A nanobody against the UPF0250 protein H0V34_15105

The nanobody (VHH) covered a surface made mainly of β-strands, with adjoining loops, on the UPF0250 protein H0V34_15105 from a Gammaproteobacteria bacterium. All structures and changes in binding described here were computed, and none was measured.

Target sequence: MTDDVQTESALKFPCDFPIKIVGHAKGHLREKVVEIIGHHVEELPDTAVTSRFSRHGKYESITAVVPASSRRQLDDIYREISACQSVIMAI

Starting nanobody: QVQLQESGGGLVQPGGSLRLSCAASGTSFSGYVMGWYRQAPGKERELVASILGDGEAFYAESVEGRFTISRDNVKNTLYLQMNSLKPEDTAMYYCRDLDRGSWGQGTQVTVSS

Structure prediction before any mutation:
């Protein structure tokens, strides 16, 4: 769950902020993450999103480098990602 | 159902270290995503570290380089090594099985000057 930690004094906007997401490996997590981020930013290039599956294929780990313009935008992205049922965590 | 019990919290000076433990019972957490959350007074709980079943770890930016999450699947125990502690690390720390949703009861960490 997102909170004050990610908006501490080190963040200067605009910035490319890496969000790390882990969810169940069903082939839909990447699509959901891209869709959610697209609600909040105009463009997210394909190269901004990388994914990896865990050793036994149970989990998918995604890093999305988001061109964030404000703390509120990041908080909203985290909140929406965390509400997704297939997401285990975002950090 | 997994039952989680944290220990190792306490009072420490800035710059000090603590090692938190989370003993799991009832069922094994082997293969599951585990994590440590913290909640400071007046704030919402935040995920500070997580670890996948294969050992890959993730950290919040505010603790990266200072905290290390690890697991011992034989002892069914999760650890959080906290170094270079700061007053802002003061919080109740909770162990969580992120796959199954179980929470521990928490252990207090207080970093005071």

Residues are numbered sequentially along each chain, without an antibody numbering scheme. In the starting model, binder V33, L52 and L98 and the framework residues L47, F58 and A60 lay against a largely hydrophobic patch comprising target V22, Y59, I88, M89 and I91. Binder E56 and E64 formed salt bridges with target R52 and K20, respectively, while binder D99 and the backbone of G31 hydrogen-bonded to target Y59. All replacements were in the binder. Each mutant was made from and compared with the best design so far, initially the starting nanobody.

1. The E56D+D99H mutant's predicted grip on the target was far looser than before. In CDR2, E56 had paired with target R52, and in CDR3, D99 had hydrogen-bonded to and packed against target Y59. The mutant could not be placed reliably on the target. Shortening one acid and exchanging the other for an imidazole may have disturbed both sites, but the effects could not be separated. Neither replacement was kept.

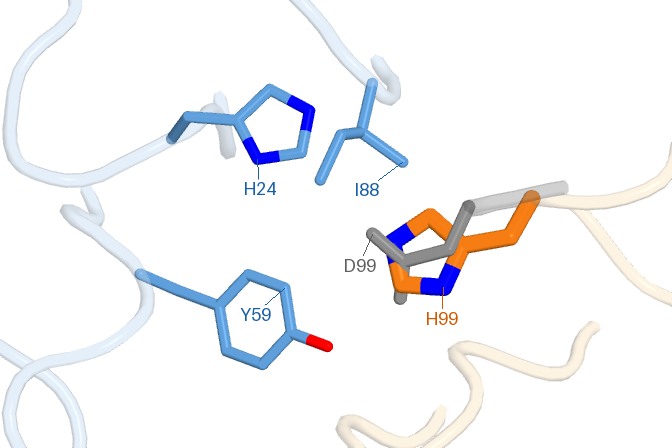
D99H near target H24, Y59 and I88, with the old side chain in gray, the new one in orange and target residues in blue. These views use one predicted model apiece and draw its polar contacts as dashes; the text follows the consensus of the predictions, so the two can differ.

2. For L98I, the predicted outcome was essentially no change in affinity. Isoleucine, like leucine, packed from CDR3 against target I88 and M89, but the pose shifted. Binder L52 gained contact with target Y59 and binder E61 with target P18, while D99 lost its hydrogen bond and packing with target Y59. These gains and losses may have cancelled, and leucine was retained.

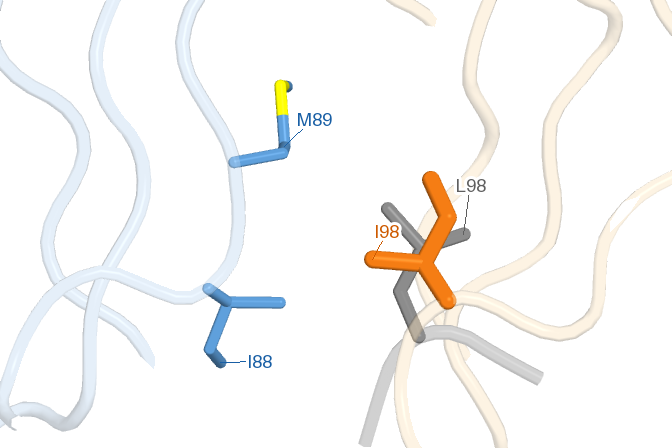
L98I beside target I88 and M89.

3. Mutant L98F, assessed against the target, showed a loss in computed affinity. Phenylalanine still lay against target I88 and M89, so the contacts alone did not explain the loss. A rigid, flat ring may have fitted these aliphatic side chains less well than leucine did. The replacement was discarded.

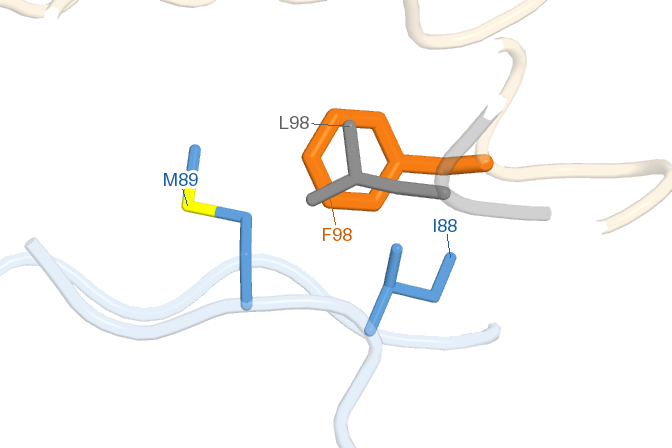
L98F beside target I88 and M89.

4. With G31D, the binder was predicted to bind the target more avidly. This CDR1 position kept its backbone hydrogen bond to target Y59. The new contacts arose in CDR2, where D54 formed a salt bridge with target R52 and E56 packed against the same arginine. The benefit may thus have been indirect, although added negative charge could also have suited the nearby target K58. This mutant became the best design so far.

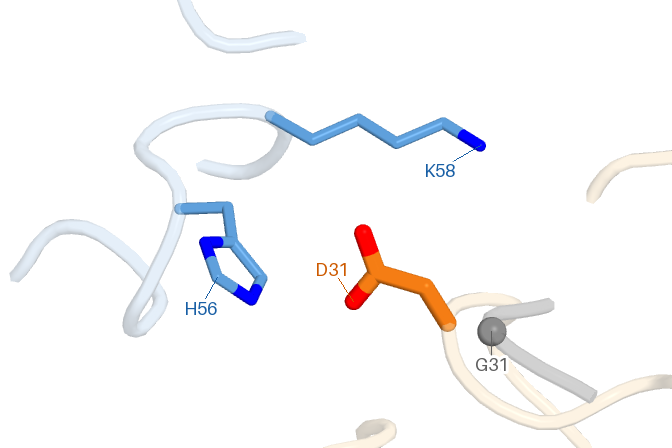
G31D with target H56 and K58.

5. The modelled grip of the D99M mutant was looser than before. Methionine reached target I88 but gave up the hydrogen bond and packing that aspartate had made with target Y59. The newly gained contacts of D54 and E56 with target R52 also disappeared. Hydrophobic contact appeared to be a poor substitute for a carboxylate accepting a hydrogen bond from the tyrosine, and D99 stayed.

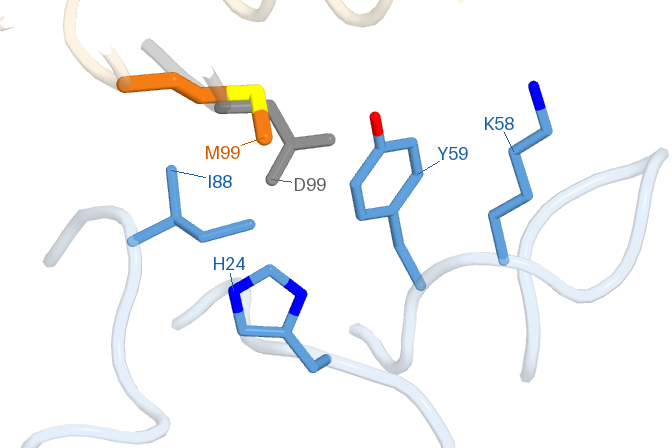
D99M among target H24, K58, Y59 and I88.

6. For D54W, the prediction was a large loss of affinity. The CDR2 aspartate had formed a salt bridge with target R52 and packed against target R55. Tryptophan lay against target R55 and H56 but could not replace the ion pair, and E56 lost its packing on R52. Charge seemed to matter more than contact area beside these arginines, and the mutant was dropped.

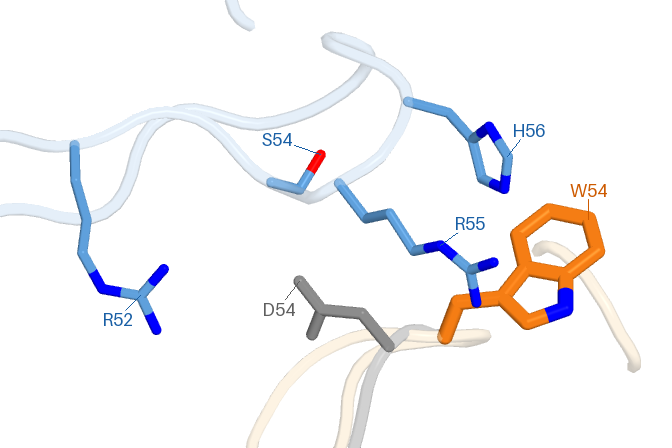
D54W with target R52, S54, R55 and H56.

7. Mutant D99W showed a large loss in computed affinity. It yielded no trustworthy binding pose, so no new contacts could be assigned. The indole removed the carboxylate that had bonded to target Y59 and was probably too bulky for the space beside that ring. Aspartate was again retained.

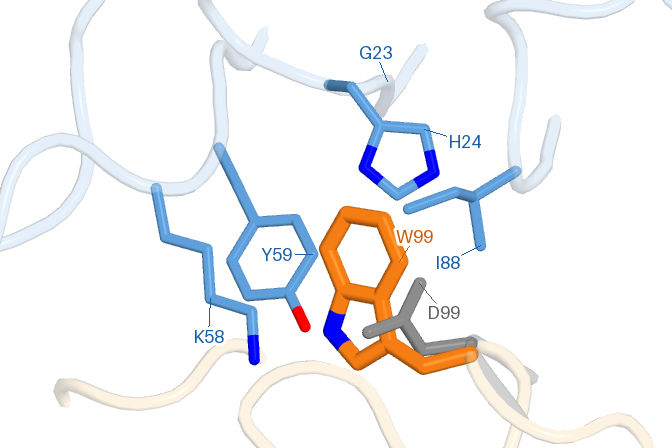
D99W laid onto the earlier design's pose, with target G23, H24, K58, Y59 and I88.

8. With Y32D+E56Y, the binder was expected to bind about as well as before. Position 32 in CDR1 only grazed target K58 and Y59, whether as tyrosine or as aspartate. At position 56, tyrosine kept the packing against target R52 but lost the glutamate's salt bridge to it and a hydrogen bond to target S61. An aromatic ring can lie favorably against arginine, or the acid added at 32 may have compensated. The pair was not carried forward.

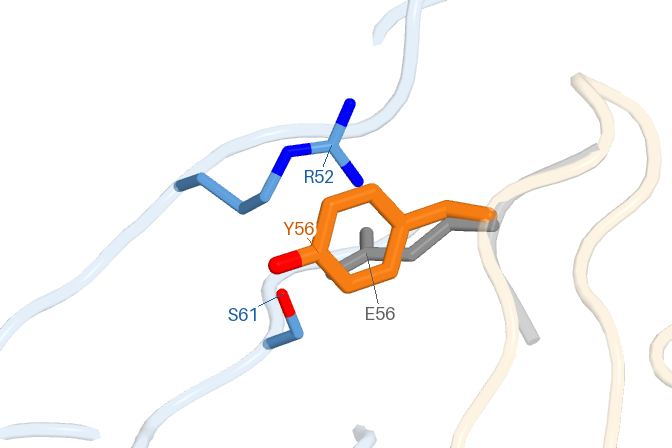
E56Y beside target R52 and S61.

9. The D54N mutant's predicted grip was far looser than before. Asparagine made only glancing contact with target S54 and R55. The salt bridge to target R52 was gone, as was the packing of E56 on that residue. Because asparagine is nearly the same size as aspartate, this result implicated the lost charge more directly than D54W had. D54 was kept.

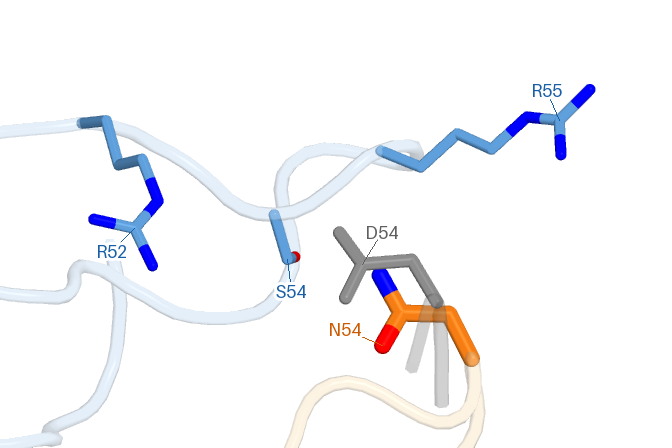
D54N with target R52, S54 and R55.

10. For E56W, the predicted outcome was a loss of affinity. Tryptophan spread across target R52, F53, S54 and S61, but without the glutamate's salt bridge to R52 or its hydrogen bond to S61. Binder D54 also lost its salt bridge to R52, which had survived in the mutant carrying Y56. The larger ring may have cost more by disturbing its neighbor than it gained in packing, and it was not adopted.

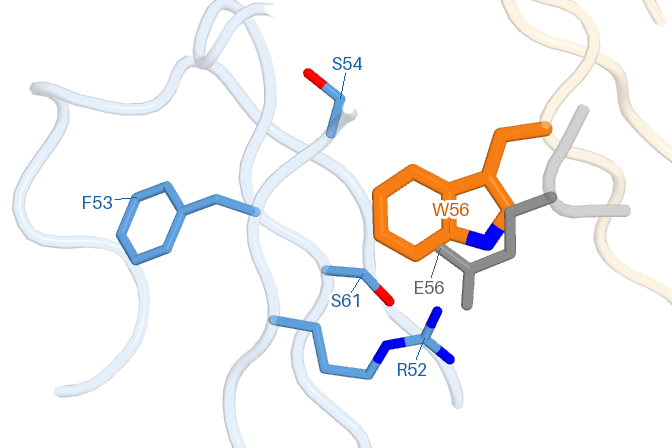
E56W against target R52, F53, S54 and S61.

11. Mutant S50N showed a large drop in computed affinity. The CDR2 serine had made only slight contact with target M89, and with asparagine the binding pose became uncertain. A larger polar side chain may have been hard to accommodate against this hydrophobic part of the target. Serine was retained.

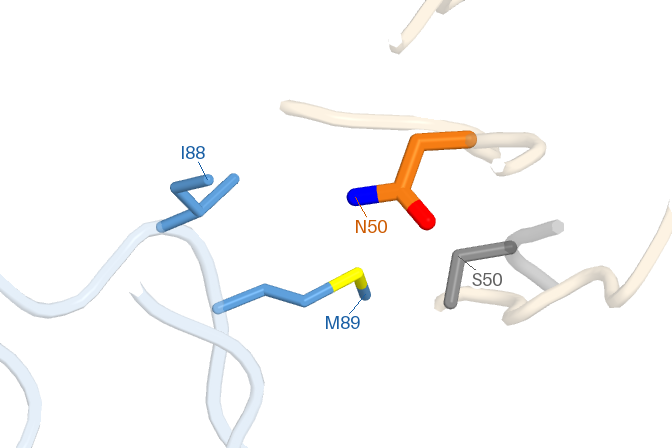
S50N near target I88 and M89.

12. With D31Y+L52Y, the binder was predicted to bind much less avidly. The backbone of D31 had bonded to target Y59, and L52 in CDR2 had packed against target V22. No reliable complex emerged for the mutant. Either tyrosine could have crowded the interface, and the charge at 31 was lost as well, so the cause remained unresolved. Both replacements were discarded.

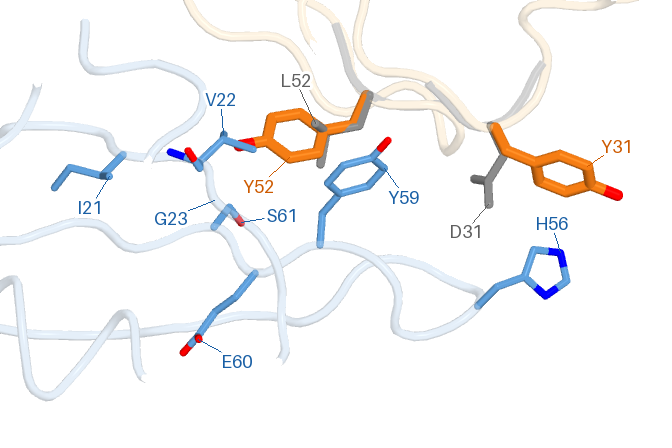
L52Y and D31Y laid onto the earlier design's pose, with target residues including V22, H56, Y59 and S61.

13. The L98V mutant's modelled grip was far looser than before. The shorter valine scarcely reached target I88 and M89. Binder F58 lost contact with M89, and both the D31 backbone bond to target Y59 and the D54 salt bridge to target R52 disappeared. A new salt bridge from binder K43 to target E8 and packing of S50 on M89 did not make up for this. Together with L98I and L98F, the result suggested that the site needed an aliphatic side chain of leucine's size, and L98 stayed.

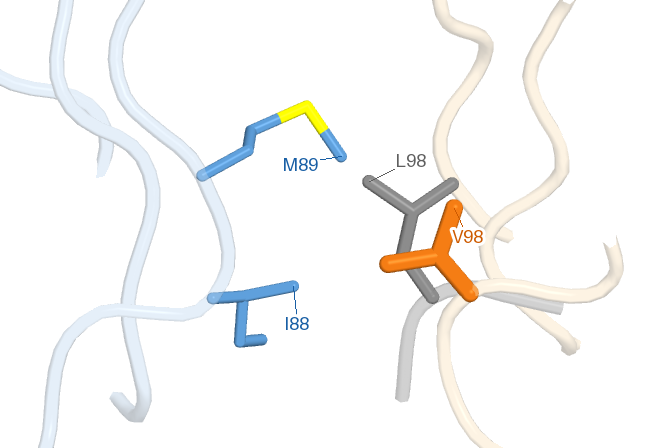
L98V beside target I88 and M89.

14. For L52F+D99Q, the prediction was a large loss of affinity. Leucine had rested on target V22 and aspartate had bonded to target Y59, but the mutant's position on the target could not be established. The ring at 52 may have been too large, or the neutral amide at 99 a weaker partner for the tyrosine. Neither replacement was tested alone, and neither was kept.

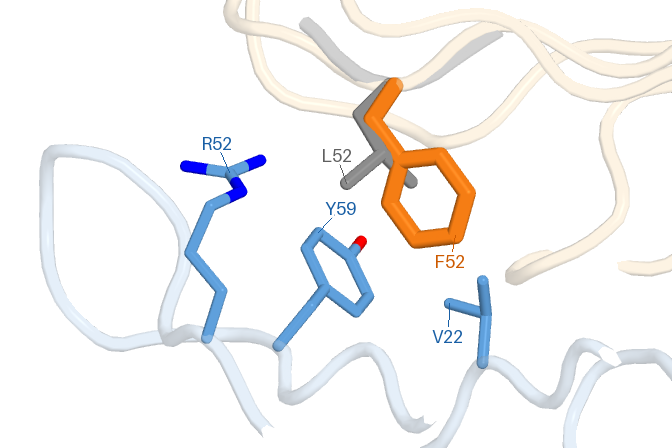
L52F laid onto the earlier design's pose, with target V22, R52 and Y59.

15. Mutant Y59H+D99E showed a gain in computed affinity. The binder's own Y59, in CDR2, had just brushed target I91, and histidine made similarly slight contact with target K20 and I91. Glutamate at 99 preserved the hydrogen bond and packing with target Y59 and also reached target I88. Its extra methylene plausibly added packing while retaining the carboxylate, although a contribution from H59 could not be excluded. The gain came despite loss of the D54 salt bridge and the E56 packing with target R52. This mutant became the best design so far.

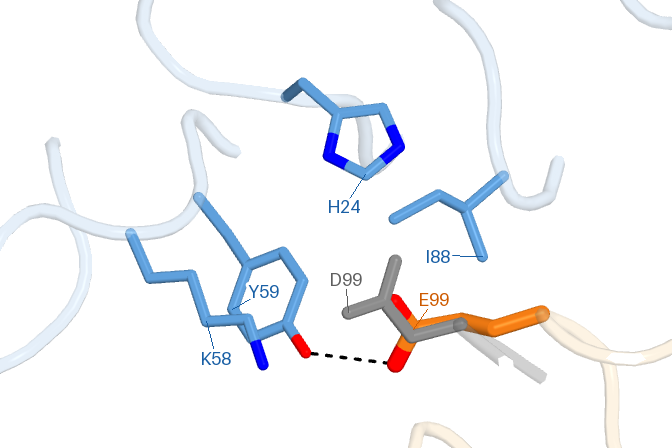
D99E among target H24, K58, Y59 and I88.

16. With D54E+E99Y, the binder was expected to bind far less avidly. D54 had been packing against target R55, while E99 had engaged target Y59 and I88. No dependable pose was obtained. Tyrosine at 99 recalled the unfavorable tryptophan there, but the longer acid at 54 could also have contributed. The pair was rejected.

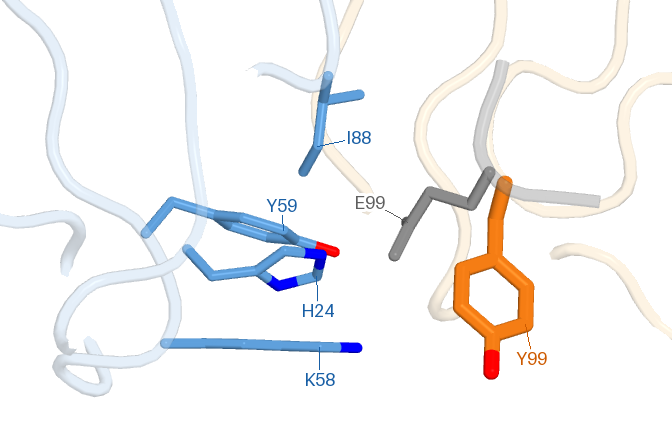
E99Y laid onto the earlier design's pose, with target H24, K58, Y59 and I88.

17. The D31F+E99D mutant's predicted grip was far looser than before. D31 had by now been making backbone hydrogen bonds to target K58 and Y59, whereas phenylalanine only skimmed them. Aspartate at 99 kept the hydrogen bond to target Y59 but lost the packing on it and on I88. Since D99 had been tolerated earlier, the ring at 31 was a plausible cause, though it was not tested alone. D31 and E99 were retained.

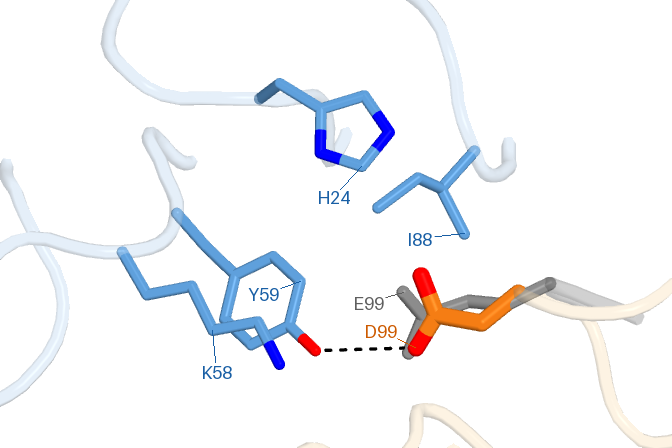
E99D with target H24, K58, Y59 and I88.

18. For S50G+G53P, the predicted outcome was a gain of affinity. In CDR2, S50 had been packing against target M89, and glycine left only light contact with target M89 and I91. G53 had made no persistent contact, whereas proline packed against target Y59. Proline may have added nonpolar contact and stiffened the loop, and glycine may have removed a hydroxyl from a hydrophobic surface, but their contributions were not separated. Both replacements were kept.

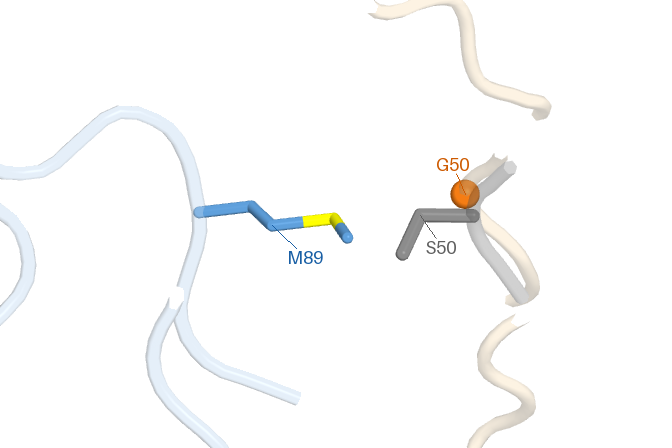
S50G beside target M89.

The best design overall carried G31D+S50G+G53P+Y59H+D99E. It was predicted to bind far better than the starting nanobody, and its interface was modelled with confidence.

Final sequence: QVQLQESGGGLVQPGGSLRLSCAASGTSFSDYVMGWYRQAPGKERELVAGILPDGEAFHAESVEGRFTISRDNVKNTLYLQMNSLKPEDTAMYYCRDLERGSWGQGTQVTVSS

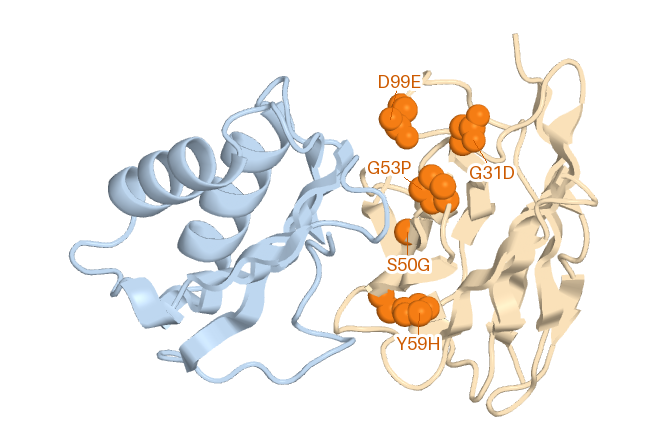
The final complex, with the target in pale blue, the binder in pale orange and side chains that differ from the start as orange spheres.

Overall, the predictions favored a binder that closely covered the target's hydrophobic strand surface and met its polar neighbors with acids. Binder L98 lay on target I88 and M89, L47 on M89 and I91, F58 on K20, V22 and M89, A60 on I91, and E61 on F17. Of these binder positions only 98 was varied, and it favored leucine or isoleucine over phenylalanine and especially valine. Target Y59 was surrounded by binder V33, L52, P53 and E99 and by the backbone of D31, which also bonded to target K58.

The preferred side chains were an acid at binder position 99, with glutamate in the best design, aspartate at 31 and 54, and glycine or serine at 50. D54 was favored even though its salt bridge did not persist. Glutamate at 56 supplied the final salt bridge to target R52, although tyrosine was tolerated there alongside Y32D. The predictions argued against methionine or tryptophan at 99, asparagine or tryptophan at 54, tryptophan at 56 and asparagine at 50. Aromatic residues at 31 and 52 also appeared best avoided, though that evidence came only from paired replacements.